The target was a DUF3006 domain-containing protein from Atopobiaceae.

Target sequence: MTAIVDRIEDNNIAVLEINGGEKFLDVPLSELPEGTSQGDVLTHTASGWQRDAAATNKRSLEILSLFNKLFKRD

Starting nanobody, numbered sequentially along the chain: QVQLQESGGGLVQPGGSLRLSCAASGFTFSHYAMYWVRQAPEKGLEWVSTINGDGSETYYKDSVKGRFTVSRDNAKNTLYLQMNSLKPEDAAQYYCARESGGGAHGDGTVYRGQGTQVTVSS

Co-folded model of the target and the binder:
């Protein structure tokens, strides 16, 4: 199961986006790998949530799509 | 209010170095990945680098690997980009950015600053 960290709330709850936004999970930051931050891609394994650096890197290019929305909204 | 302000741009010769800074405020800086994006009139927008919230993972566009280093100082709420061995192709307006969150598919945007200009004389 793959998730994206959408945000971390001030009470240290991470909001995880599942299946392209079909579902959201609230998970305490303490249950996630140390150093987890918004934008990380996580994979749930038998030993818990793990960061997926390759998927996170690949997701970095999506920032351009968001930037383009700012320039093209007019 | 989320605010980002880039600085440190300027004019350098090819092979020169610059260090860009991005001052952040209005959010818990260490909770968010940060991005460097650049724009040149003839090339459009290009992703340059990403750094995760605690700085433990960094990612780079292939053409800047080994020349650019992204870093952050979470105690100072500041993002950095060290640019070495600068080439004419690196000339651009450089922006730091953070995703706005709240549904990364379709509804989100970015927060960015006004940018800082890097010019490389050829």
């Amino acid at each position: 199961m793959t998730a994206i960290v959408d945000r971390i709330e001030d009470n240290n709850i991470a909001v995880l986006e599942i299946n392209g936004g079909e579902k959201f999970l609230d998970v305490p930051l303490s249950e996630l790998p140390e150093g987890t931050s918004q934008g990380d891609v996580l994979t749930h394994t038998a030993s818990g949530w793990q960061r997926d650096a390759a998927a996170t890197n690949k997701r970095s290019l999506e920032i351009l799509s968001l930037f383009n929305k700012l320039f093209k909204r007019d | 209010q989320v605010q980002l302000q880039e600085s440190g741009g300027g004019l350098v010769q090819p092979g020169g170095s610059l260090r860009l800074s991005c001052a952040a405020s209005g959010f818990t800086f260490s909770h968010y990945a940060m991005y460097w994006v650049r724009q040149a009139p003839e090339k459009g927008l290009e992703w340059v680098s990403t750094i995760n919230g605690d700085g433990s993972e960094t990612y780079y566009k292939d053409s800047v690997k080994g020349r650019f280093t992204v870093s952050r100082d979470n105690a100072k709420n500041t993002l950095y980009l060290q640019m070495n061995s600068l080439k004419p192709e690196d000339a651009a307006q450089y922006y730091c950015a953070r995703e706005s969150g709240g549904g990364a598919h379709g509804d989100g945007t970015v927060y960015r600053g006004q940018g800082t200009q890097v010019t490389v004389s050829s």

Nothing here was measured experimentally; all structures and effects on binding are computed predictions.

The first mutant was A33Q+A104P. In the nanobody, Ala33 of CDR1 shared a backbone hydrogen bond with target Gln38, while Ala104 of CDR3 had no stable partner. The calculation was essentially indifferent, so the starting design was kept. Gln33 added contact with target Gly39, and Pro104 with target Phe24, but this extra packing apparently offered little.

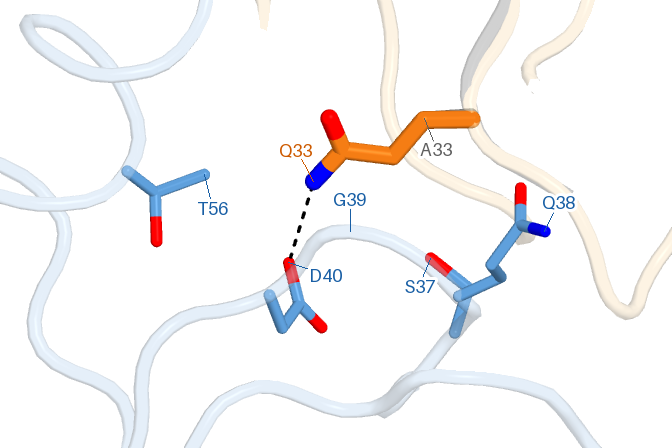
A33Q beside target Gln38 and Gly39, with the old side chain gray, the new one orange and target residues blue. In every panel, a dashed line is a polar contact in that particular model; the text follows the consensus of the predictions, so the two can differ.

A33D+E57D+G101P changed Ala33 again, along with CDR2 Glu57, which grazed target Arg51 and Ala53, and CDR3 Gly101, which grazed target Asp6. The calculation favored this mutant, making it the best design so far. Asp33 kept the backbone bond and added hydrogen bonds to target Ser37 and the Asp40 backbone, perhaps outweighing repulsion from Asp40. Asp57 formed a salt bridge with target Arg51, and Pro101 rested against target Arg7. Any of the three could have helped.

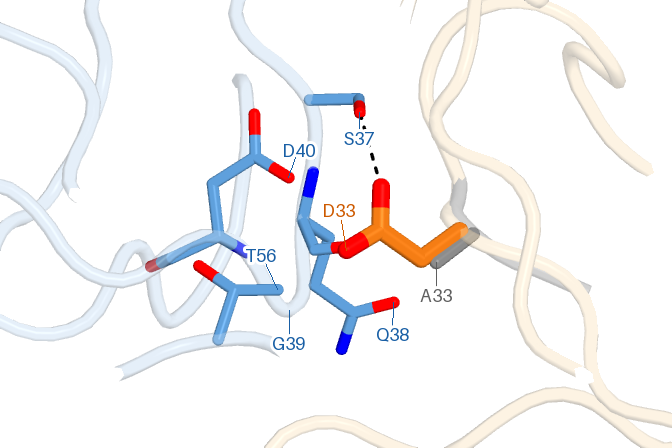
A33D with target Ser37, Gln38 and Asp40.

D33S+A104G replaced the hydrogen-bonded Asp33 and the unengaged Ala104. The pair was disfavored and discarded. Ser33 bonded only to the backbone of target Gln38, and Gly104 made marginal contacts, suggesting a cost from thinning the polar network.

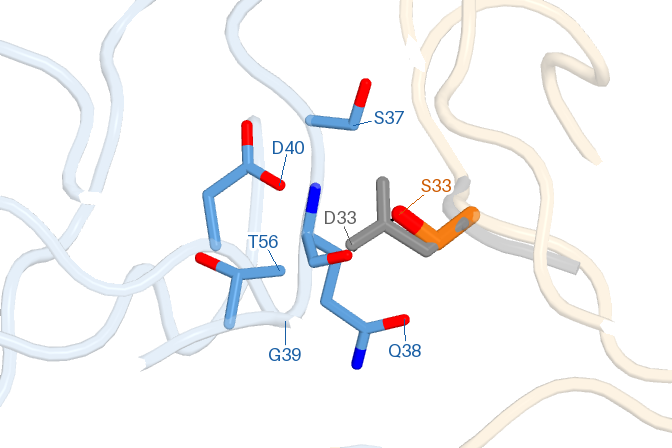
D33S near target Ser37 through Asp40.

In Y32H+S56Y+E99Y, the outgoing Tyr32 lay against target Gln38, Ser56 hydrogen-bonded to target Arg51, and Glu99 paired with target Arg59 while touching Leu66. This mutant was strongly disfavored. It could not be placed reliably on the target, so the loss of those polar partnerships was only a possible explanation.

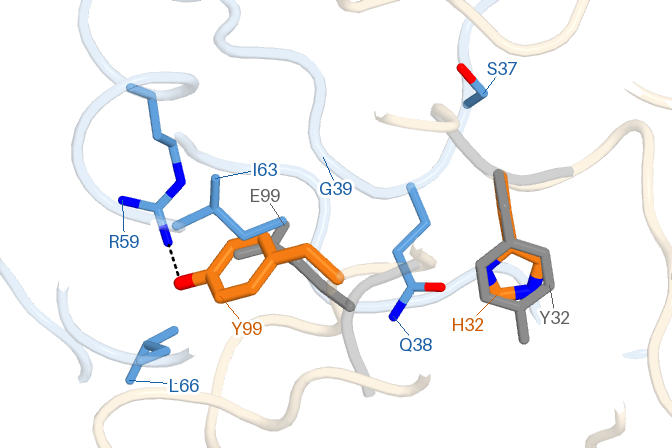
Y32H+E99Y with target Gln38, Arg59 and Leu66.

Y35F+N52P+G108T altered Tyr35, which leaned on Ser60 and Ile63 of the target helix, Asn52, which bonded to the backbone of target Gly35, and Gly108, which skimmed target Leu66 and Lys69. The calculation heavily disfavored it and gave no dependable binding geometry. Removing the tyrosine hydroxyl or forcing proline into CDR2 may have been responsible.

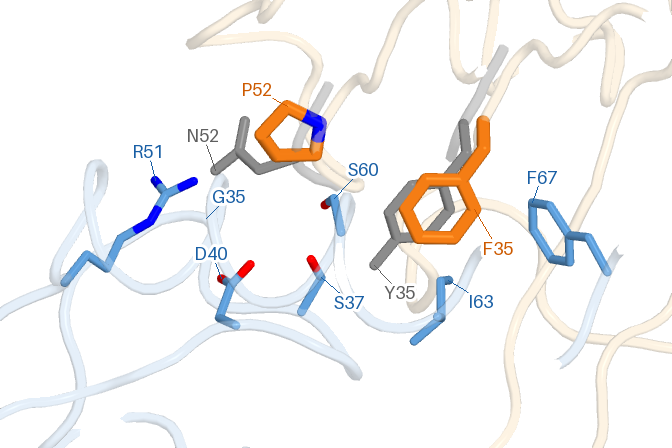
Y35F+N52P with target Gly35, Ser60 and Ile63.

D33Q+H105D exchanged Asp33, bonded along target Ser37 to Asp40, and CDR3 His105, which brushed target Gly20 and Gly21. It was disfavored. Gln33 hydrogen-bonded to target Asp40 but lost Ser37, and Asp105 found no lasting partner. Relieving the charge repulsion at position 33 was evidently not enough.

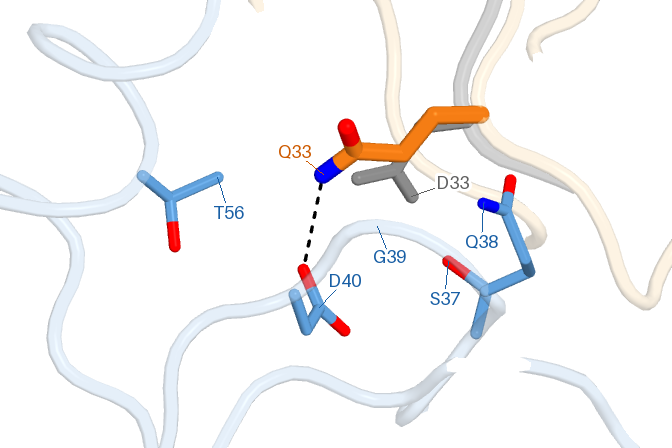
D33Q beside target Ser37, Gly39 and Asp40.

D33S+D57L removed both the Asp33 carboxylate near target Ser37 and the Asp57 carboxylate paired with target Arg51. The calculation disfavored this by a wide margin. Ser33 kept bonds to target Ser37 and Gln38, but Leu57 merely touched target Ala53, and binder Asn52 lost its bond to target Gly35. Weaker polar anchoring of CDR2 probably contributed.

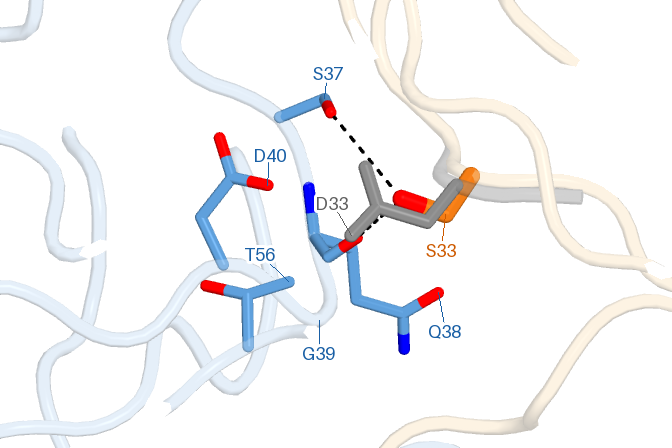
D33S with target Ser37 and Gln38.

D33Q+D57E+P101G lengthened the same two aspartates, the partners of target Ser37 and Arg51, and removed the proline lying against target Arg7. This combination was disfavored. Glu57 preserved the salt bridge, but Gln33 missed Ser37 and Gly101 no longer reached Arg7, either of which might have mattered.

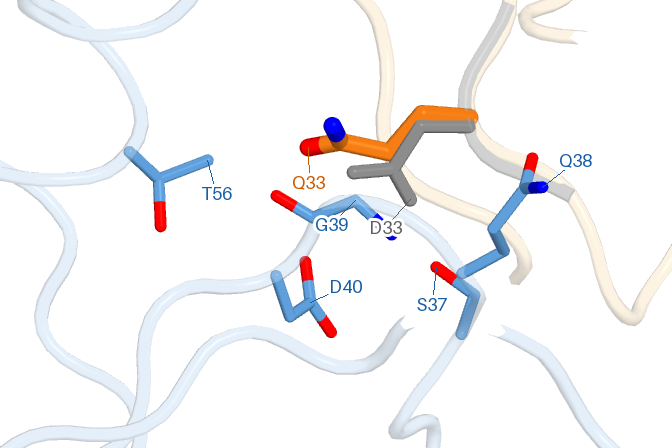
D33Q near target Ser37, Gln38 and Gly39.

D33W+A104G put tryptophan where Asp33 met target Ser37 to Asp40 and trimmed the unpartnered Ala104. It was strongly disfavored, and no convincing complex emerged. Because A104G had also appeared in the less damaging D33S+A104G, the indole was probably too bulky for this site.

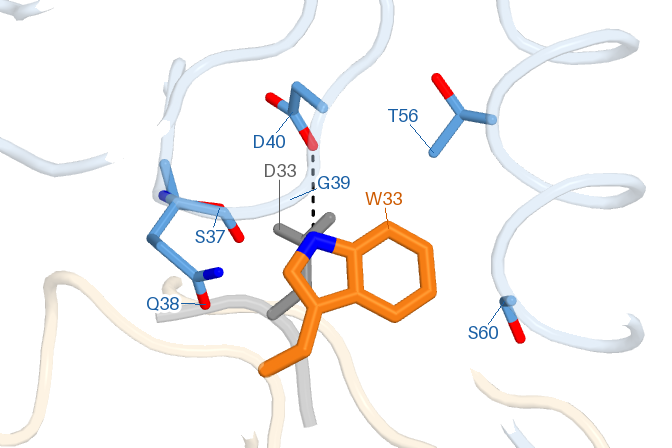
D33W among target Ser37 through Asp40, Thr56 and Ser60.

Y35L+E99Q+G103M changed Tyr35 on target Ser60 and Ile63, Glu99 opposite target Arg59, and Gly103, at the fringe of target Asp6 and Phe24. The calculation sharply disfavored the mutant and left its placement uncertain. Losing aromatic packing and a salt bridge together was a plausible cause.

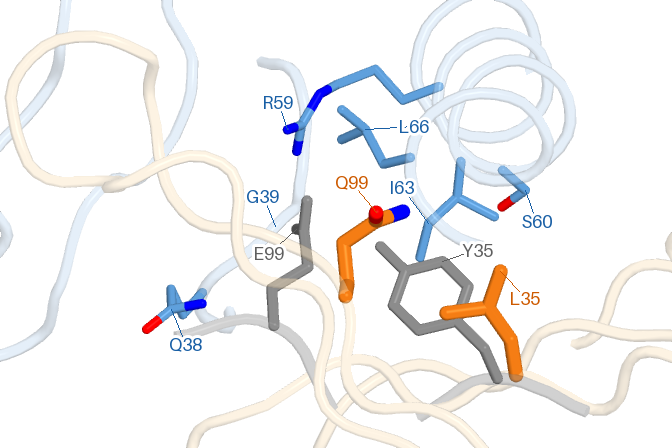
Y35L+E99Q with target Arg59, Ser60 and Ile63.

H31Y+G103R replaced that same lightly engaged glycine and CDR1 His31, which touched target Ile8 and shared a backbone bond with target Gln38. Favored by the calculation, it became the best design so far. Tyr31 retained both contacts and added a hydrogen bond to target Asn12, whereas Arg103 only grazed target Asp6. The contacts pointed to tyrosine's longer polar reach, although neither substitution was tested alone.

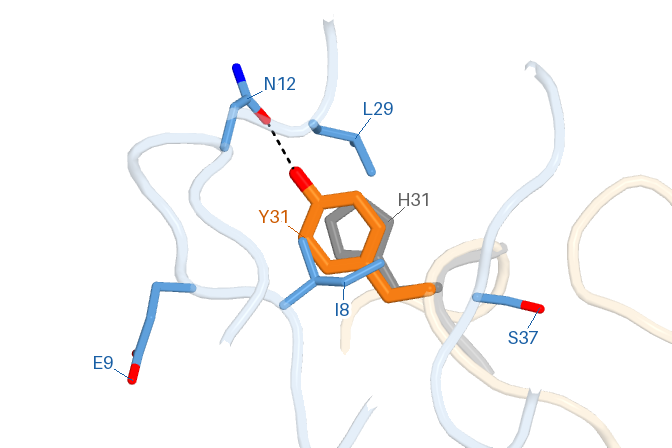
H31Y beside target Ile8 and Asn12.

D33N+A104G neutralized Asp33, next to target Ser37 and Asp40, and shortened Ala104, which now touched target Gly21. The calculation disfavored the pair. Asn33 hydrogen-bonded to both Ser37 and Asp40, so its own contacts hardly explained the result. Gly104 lost its contact, however, and binder Asn52 let go of target Gly35, which may have counted.

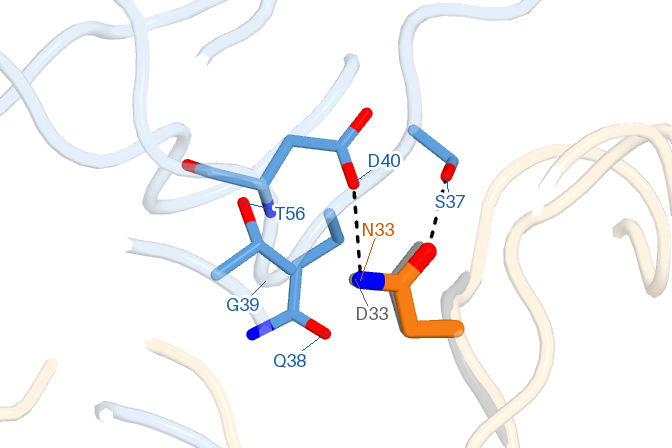
D33N with target Ser37 and Asp40.

D54G+G108K+T109E involved CDR2 Asp54, resting on target Gly35, and CDR3 Gly108 and Thr109, both in faint contact with the target helix around Leu66. It was neither favored nor disfavored to any clear degree and was not retained. Gly54 made a backbone bond with Gly35, and Glu109 paired with target Arg73. Lys108 packed against Leu66 but approached target Arg59, whose like charge may have offset the gains.

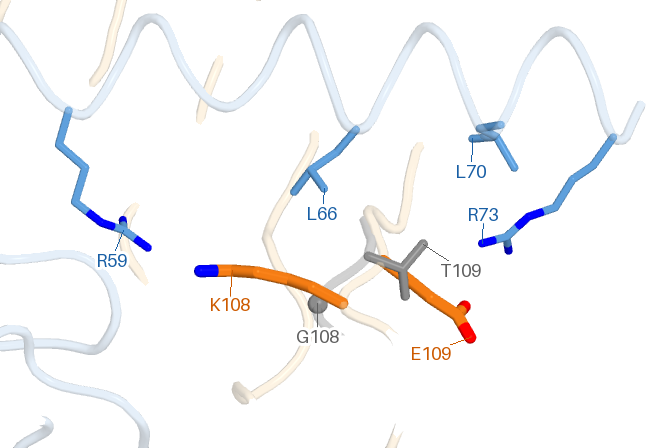
G108K+T109E with target Arg59, Leu66 and Arg73.

Y31N+N52D replaced Tyr31, the partner of target Ile8 and Asn12, and Asn52, bonded to the backbone of target Gly35. This mutant was greatly disfavored. The bonds to Asn12 and Gly35 both vanished. Asp52 gained a salt bridge with target Arg51 but sat near target Asp40, probably concentrating too much negative charge where binder Asp33 already lay.

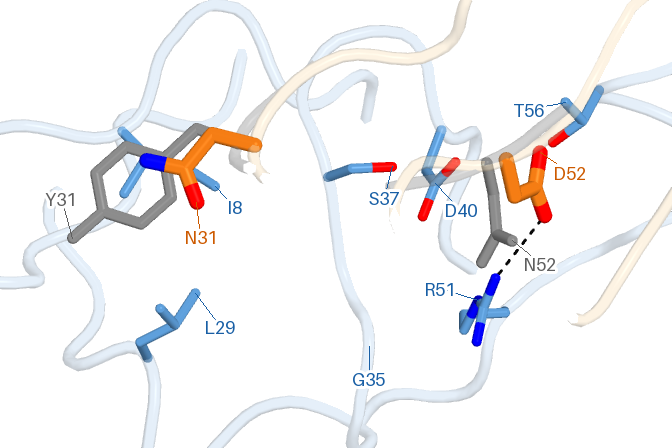
Y31N+N52D with target Ile8, Gly35, Asp40 and Arg51.

Y31P+N52L+D54K changed Tyr31, on target Ile8 and Asn12, together with Asn52 and Asp54, both at target Gly35. The calculation strongly disfavored it, yielding no trustworthy arrangement. Proline and leucine side chains cannot supply the hydrogen bonds of those they replaced, which may have been part of the reason.

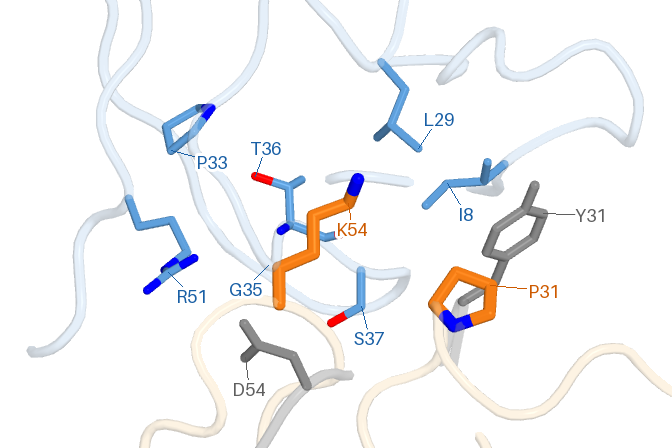
Y31P+D54K, overlaid on the earlier design's pose, near target Ile8 and Gly35.

In G53Q+D57Q, the outgoing Gly53 bonded through its backbone to target Ser37, and Asp57 paired with target Arg51. The mutant was heavily disfavored, with its position on the target unresolved. A side chain at 53 might have crowded the CDR2 turn, while neutral Gln57 could not form a salt bridge.

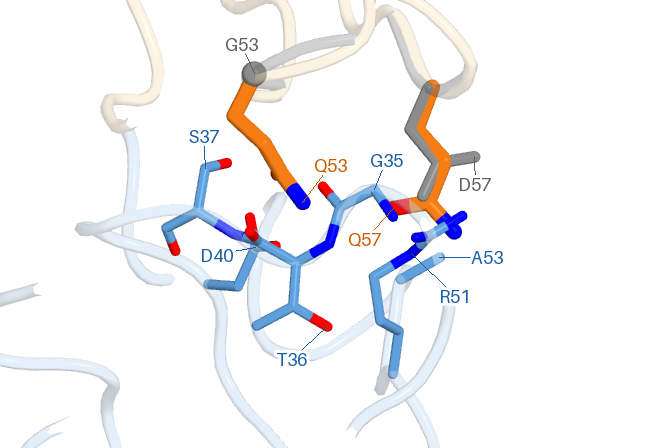
G53Q+D57Q, overlaid on the earlier design's pose, near target Ser37 and Arg51.

D54G+G108R revisited Asp54, against target Gly35, and Gly108, scarcely reaching target Leu66 and Lys69. The calculation favored it, and it became the best design so far. Gly54 again bonded to the Gly35 backbone. Like the earlier lysine, Arg108 touched Leu66 and neared target Arg59, but it also formed salt bridges with target Asp6 and Glu17. Its broad guanidinium group probably suited this acidic patch, although the lysine mutant had also carried T109E.

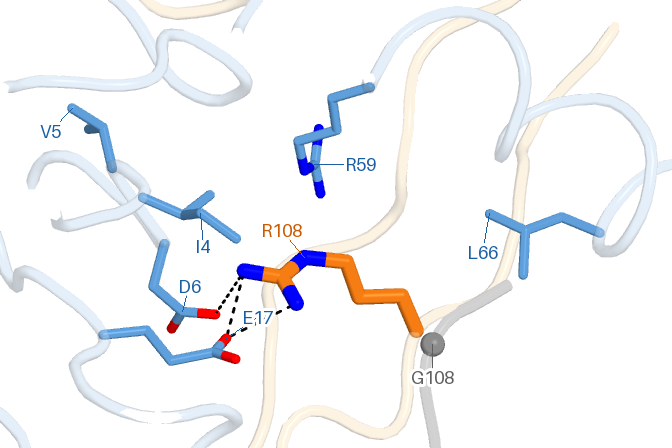
G108R with target Asp6, Glu17, Arg59 and Leu66.

Y31H+D33E reverted Tyr31, bonded to target Asn12, and lengthened Asp33, bonded to target Ser37. It was strongly disfavored by the calculation. Both new residues kept their backbone bonds to target Gln38, but the Asn12 and Ser37 bonds disappeared, suggesting that exact side-chain reach mattered.

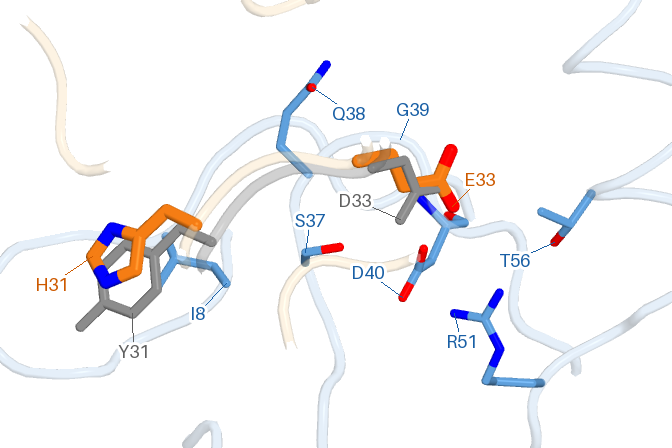
Y31H+D33E with target Ile8, Ser37, Gln38 and Asp40.

The best design overall was H31Y+A33D+D54G+E57D+G101P+G103R+G108R. The calculation strongly favored it over the starting nanobody and predicted its interface with confidence.

Final sequence: QVQLQESGGGLVQPGGSLRLSCAASGFTFSYYDMYWVRQAPEKGLEWVSTINGGGSDTYYKDSVKGRFTVSRDNAKNTLYLQMNSLKPEDAAQYYCARESPGRAHGDRTVYRGQGTQVTVSS

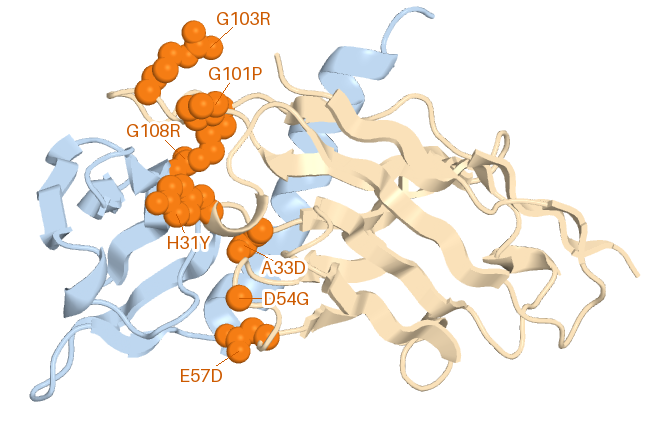
The final complex, with the target pale blue, the binder pale orange and side chains that differ from the start as orange spheres.

Against this target, the predictions favored a binder combining hydrophobic packing with closely fitted polar contacts. Binder Tyr35, Val37, Leu45, Trp47, Tyr95 and Val110 covered the target helix around Ile63, Leu64, Phe67 and Phe71, although only Tyr35 among them was varied. In CDR1, the preferred side chains were tyrosine at 31, reaching target Ile8 and Asn12, and a short carboxylate at 33, fitting target Ser37 to Asp40. CDR2 fared best with Asn52 and glycines at 53 and 54 against target Gly35 and Ser37. Complementary charges completed the interface: binder Asp57 with target Arg51, binder Glu99 with target Arg59, and binder Arg108 with target Asp6 and Glu17.

The predictions disfavored mutants that replaced binder Asp33, Tyr35 or Asn52, added bulk at 53, or removed the negative charge at 57 or 99. Because every mutant combined substitutions, these preferences at single positions remain inferences.